# Tuning a nanobody against a Bacillota nuclease domain

The target was a PD-(D/E)XK nuclease domain-containing protein from Bacillota, or possibly one domain of it. The site lay mainly in the C-terminal half of the sequence, across helices, strands and loops.

Target sequence: MSPGGKGTKTGAFWEQVIKPVLEIHYSGLFQTHVPVGNQLFGATYYADFVVQDDTGGIIVSAKWQQVRGTAEQKLLYEIASLISIIRNSDKYRKAYVVLGGTGFSRGARSFLLHNKHLEVLADGYLVEVISLEDFLARANRGEL

Starting nanobody (VHH): EVQLVESGGGLVQAGGSLRLSCVASGITLGSGFNAWYRQPPGNERDWVATIQGGSTSYADSVKGRFTVSRDNAKNTLYLQMNSLEPEDTATYYCWDGRNRIWGQGTLVTVSS

All structures and binding outcomes here were computed, and none was measured. Numbering runs sequentially along each chain and follows no antibody scheme.

Each round changed the reference, meaning the best design up to that point, and was compared with it. Every change was made in the binder.

## Round 1: position 32

Aspartate went in place of Gly32, a CDR1 residue that only grazed the target's Arg138. Under this change, predicted affinity went up, and the variant became the reference.

Asp32 made no steady target contact, and the binder's Arg98 lost a hydrogen bond to the backbone of target Gly142. The contacts did not explain the gain, although aspartate might have stiffened the loop or suited the nearby positive charge.

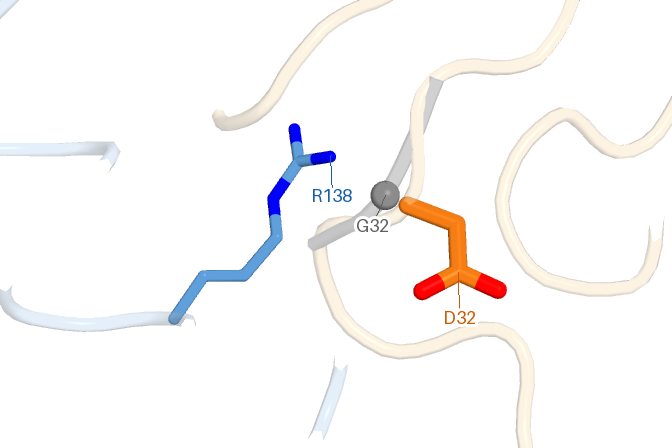
Aspartate in place of Gly32 near target Arg138, with the old side chain gray, the new one orange and target residues blue. Dashes in these pictures mark polar contacts in a single prediction; only those that persist from model to model count as bonds in the text.

## Round 2: positions 31 and 56

Leucine went in place of Ser31 in CDR1, and lysine in place of Thr56 in CDR2. The serine had hydrogen-bonded to target Arg141, while the threonine had brushed His114. In this binder, the pair sharply reduced predicted binding.

No reliable pose emerged. Leucine lacks serine's hydrogen-bonding hydroxyl, but neither change could be blamed individually.

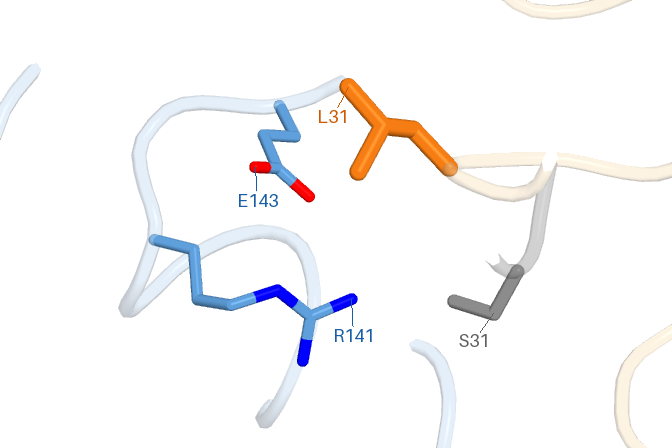
Leucine in place of Ser31, laid onto the earlier pose beside target Arg141 and Glu143.

## Round 3: position 57

Lysine went in place of Ser57, a CDR2 residue that rested against target His114 and hydrogen-bonded to its backbone. The predicted outcome was a large loss of binding.

The complex could not be modelled with confidence. A long side chain may have been too much for this spot.

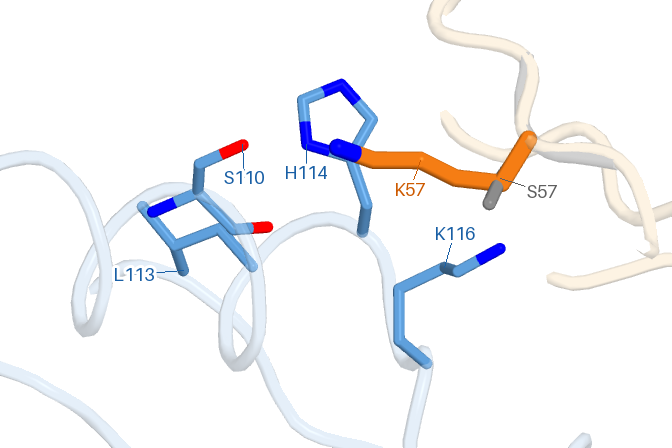
Lysine in place of Ser57, laid onto the earlier pose near target Leu113, His114 and Lys116.

## Round 4: positions 33 and 52

Arginine went in place of both Phe33 in CDR1 and Gln52 in CDR2. Phe33 had lain against target Asn115 and Glu128, and Gln52 had hydrogen-bonded to both and to the Val129 backbone. Under these changes, computed affinity fell steeply.

The binder's position became uncertain. Two long cations may have crowded one patch, despite the acidic Glu128.

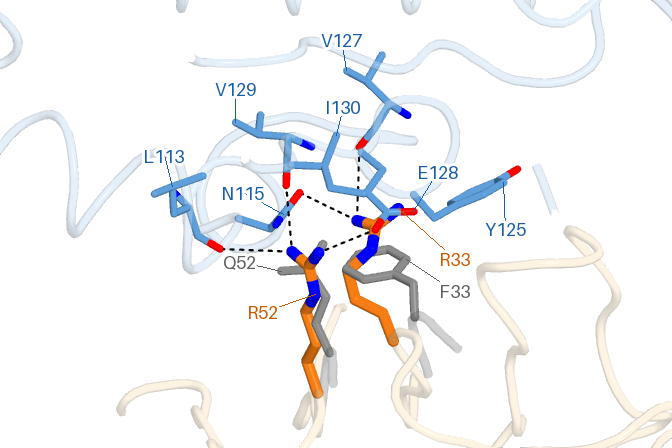
Arginines in place of Phe33 and Gln52, with target Asn115, Glu128 and Val129.

## Round 5: position 100

Tyrosine went in place of Arg100, a CDR3 residue that hydrogen-bonded to the target's Thr55 and leaned on its Arg93. In this binder, tyrosine greatly weakened modelled binding.

There was no dependable pose to inspect. A rigid, neutral ring was perhaps a poor substitute for a flexible, charged chain.

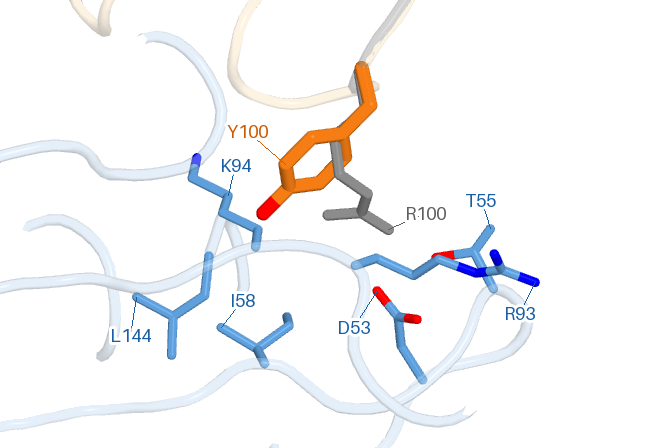
Tyrosine in place of Arg100, laid onto the earlier pose near target Asp53, Thr55 and Arg93.

## Round 6: position 33

Asparagine went in place of Phe33, whose ring met target Asn115 and Glu128. The outcome was a severe loss of predicted binding.

No convincing complex formed in the model. The aromatic ring probably supplied packing that a small amide could not.

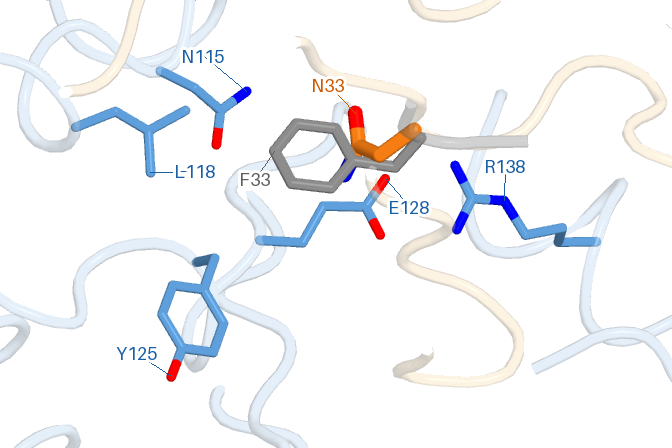
Asparagine in place of Phe33, laid onto the earlier pose near target Asn115, Tyr125 and Glu128.

## Round 7: position 55

Threonine went in place of Ser55, a CDR2 residue in faint contact with target His114. Under this change, expected affinity rose, and the reference now carried Asp32 and Thr55.

The threonine packed against His114. Its extra methyl group likely closed a small gap while preserving the hydroxyl.

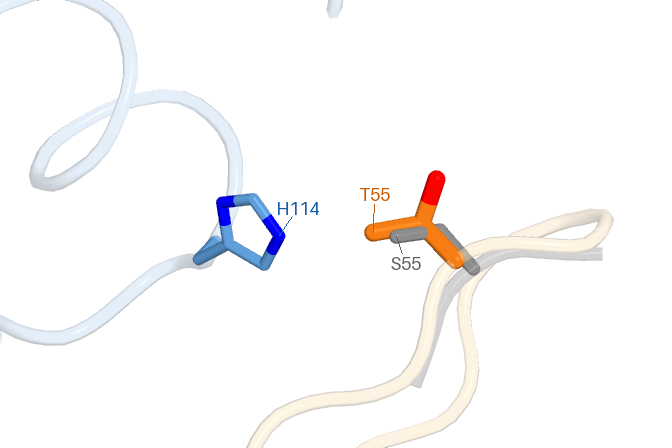
Threonine in place of Ser55 beside target His114.

## Round 8: position 57

Asparagine went in place of Ser57, which touched target His114 and bonded to its backbone. In this binder, asparagine cut predicted binding substantially.

Asn57 kept both interactions, but the binder's Thr55 lost its packing on His114. That seemed little for so large a drop. Together with the lysine result, it suggested that position 57 had scant room beyond serine.

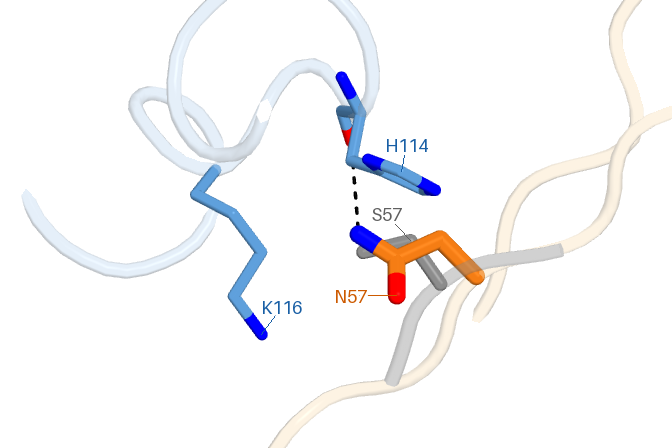
Asparagine in place of Ser57 beside target His114 and Lys116.

## Round 9: position 52

Arginine alone went in place of Gln52, the hydrogen-bond partner of target Asn115, Glu128 and the Val129 backbone. The computed outcome was a large loss of binding.

Arg52 formed a salt bridge with Glu128, bonded to the backbones of Leu113 and Val129, and lay against Ile130. However, it gave up the Asn115 bond and approached the positive Arg138, while the binder's Ser31 let go of Arg141. Repulsion and displacement plausibly outweighed the new contacts.

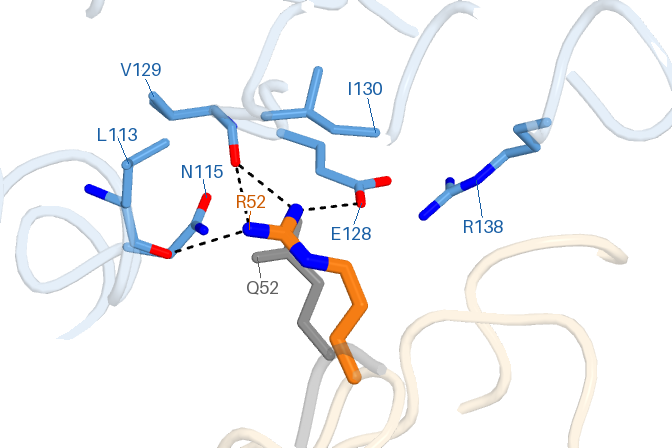
Arginine in place of Gln52 among target Leu113, Glu128, Val129 and Arg138.

## Round 10: position 100

Lysine went in place of Arg100. In this reference, the arginine formed a salt bridge with target Asp53, hydrogen-bonded to target Thr55, and packed against the like-charged Arg93 and Lys94. Under this change, predicted affinity held about steady, and arginine was retained.

Lys100 kept the salt bridge and packing, without the Thr55 bond or the close approach of like charges. Either long, positive side chain apparently served.

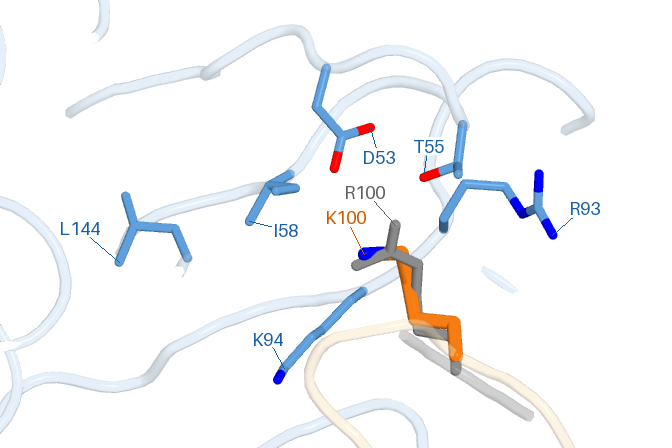
Lysine in place of Arg100 near target Asp53, Thr55, Arg93 and Lys94.

## Round 11: position 97

Tyrosine went in place of Gly97, a CDR3 residue whose backbone hydrogen-bonded to target Lys94. In this binder, tyrosine greatly reduced expected binding.

Tyr97 touched target Lys94, Tyr96 and the stretch from Tyr125 to Glu128, and bonded to the backbones of Ala95, Leu126 and Glu128. The pose shifted, however, suggesting that the ring fitted only by moving the binder.

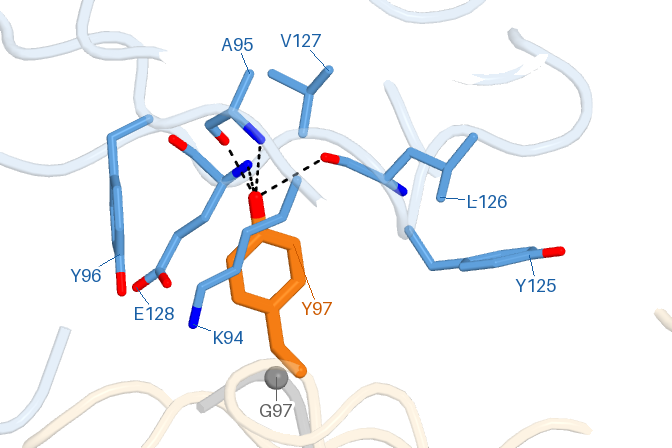
Tyrosine in place of Gly97 among target Lys94, Tyr96, Tyr125 and Glu128.

## Round 12: positions 31 and 97

Threonine went in place of Ser31, and valine in place of Gly97. The old residues had hydrogen-bonded to target Arg141 and Lys94, respectively. The modelled outcome was a major loss of binding.

Thr31 kept its bond, whereas Val97 merely packed against Lys94. The binder's Arg100 gained a bond to the backbone of target Tyr92. Valine was the likelier cause of the drop, but it was not tested alone.

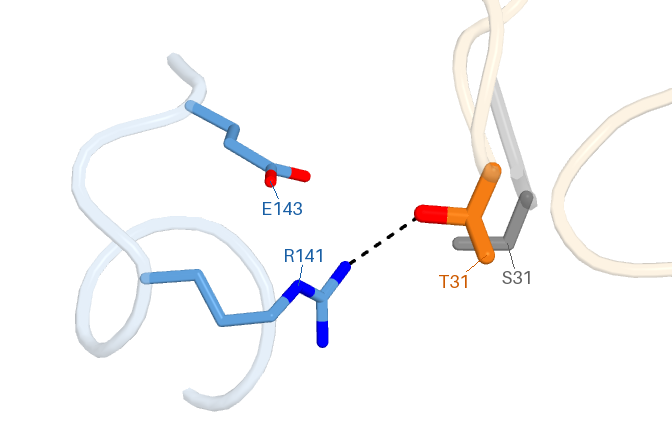
Threonine in place of Ser31 beside target Arg141 and Glu143.

## Round 13: position 97

Arginine went in place of Gly97, the backbone partner of target Lys94. Under this change, predicted affinity dropped sharply.

No trustworthy pose was found. Since aromatic, branched and charged replacements had all fared poorly, glycine's small size or backbone freedom probably mattered.

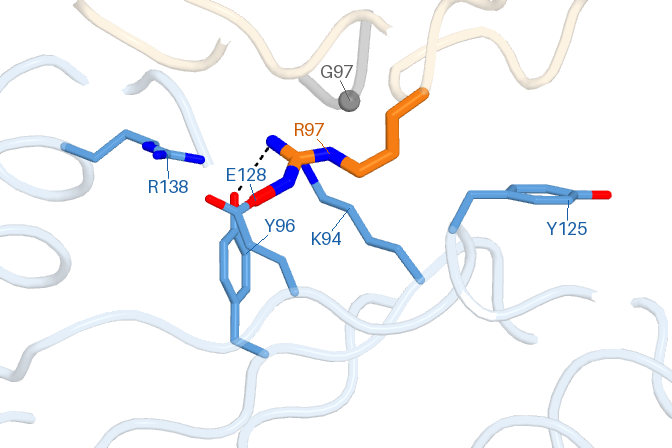
Arginine in place of Gly97 near target Lys94, Tyr96 and Tyr125.

## Round 14: positions 50 and 95

Methionine went in place of Thr50 in CDR2, and isoleucine in place of Trp95 in CDR3. Thr50 had hardly reached target Leu118, and Trp95 had rested on Tyr125. In this binder, the pair boosted predicted binding, and both changes joined the reference.

Met50 packed against target His114, Asn115 and Leu118, and Ile95 stayed on Tyr125. The binder's Phe33 now reached Tyr125 too, and its Arg100 touched Leu126 and bonded to the Tyr92 backbone, although Gly97 lost its bond to Lys94. Methionine may have filled a hollow while isoleucine let neighbors settle closer, but their contributions were not separated.

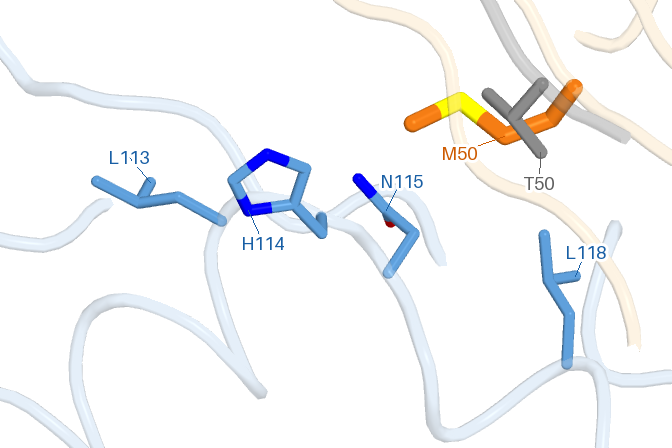
Methionine in place of Thr50 beside target His114, Asn115 and Leu118.

## Round 15: position 50

Tyrosine went in place of Met50, which lay against target His114, Asn115 and Leu118. The outcome was a large loss of computed binding.

Tyr50 kept those contacts and added hydrogen bonds to Asn115 and the Leu113 backbone. Yet the binder's Gln52 lost its bond to Val129, its Thr55 left His114, and its Arg98 neared the like-charged Arg93. The rigid ring seemingly disturbed neighbors that flexible methionine had accommodated.

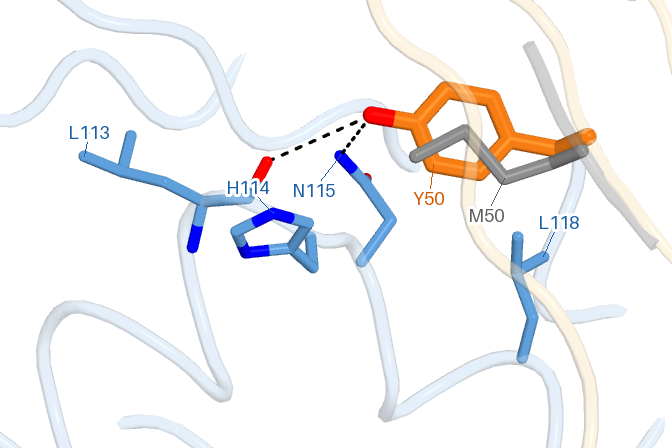
Tyrosine in place of Met50 among target Leu113, His114, Asn115 and Leu118.

## Round 16: position 100

Aspartate went in place of Arg100, which now bonded to the backbone of target Tyr92 and packed against Arg93 and Leu126. Under this change, predicted affinity went down, so the reference stood.

Asp100 scarcely reached Arg93. The binder's Gly97 regained its bond to Lys94, but its Trp102 lost one to Tyr125. Opposite charge apparently could not make up for the shorter reach.

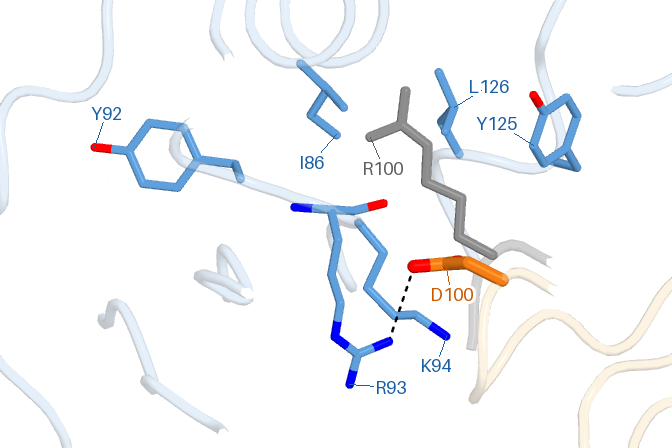
Aspartate in place of Arg100 near target Tyr92, Arg93 and Leu126.

## The final design and the target's preferences

The best design came from round 14 and carried Asp32, Met50, Thr55 and Ile95. It was predicted to bind far better than the starting nanobody, with a confidently modelled interface.

Final sequence: EVQLVESGGGLVQAGGSLRLSCVASGITLGSDFNAWYRQPPGNERDWVAMIQGGTTSYADSVKGRFTVSRDNAKNTLYLQMNSLEPEDTATYYCIDGRNRIWGQGTLVTVSS

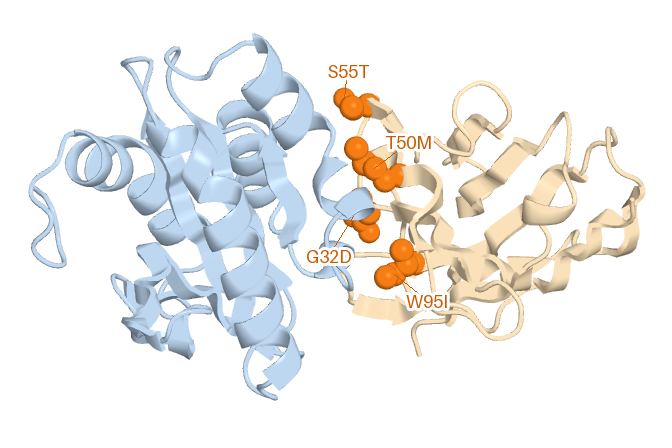
The final complex, with the target pale blue, the binder pale orange and side chains that differ from the start as orange spheres.

The predictions favored close, mostly nonpolar packing around target His114, Asn115, Leu118 and Tyr125. In the binder, that meant aromatic Phe33, threonine at 55, and flexible Met50 together with Ile95. Framework residues Tyr37, Trp47 and Trp102 added packing, and Asp60 paired with target Lys116, though none of these was varied.

Among polar positions, the predictions favored neutral Gln52 facing target Glu128, small Ser57 against the His114 backbone, and a long cation at 100 alongside Arg93. Aspartate was preferred to glycine at 32 for unclear reasons, and Ser31 bonded to target Arg141 but was never changed alone.

They argued against larger residues at 57 and 97, arginine at 52, asparagine at 33, tyrosine at 50 or 100, and aspartate at 100. Extra contacts were best avoided when they came at the cost of the pose or of neighboring interactions.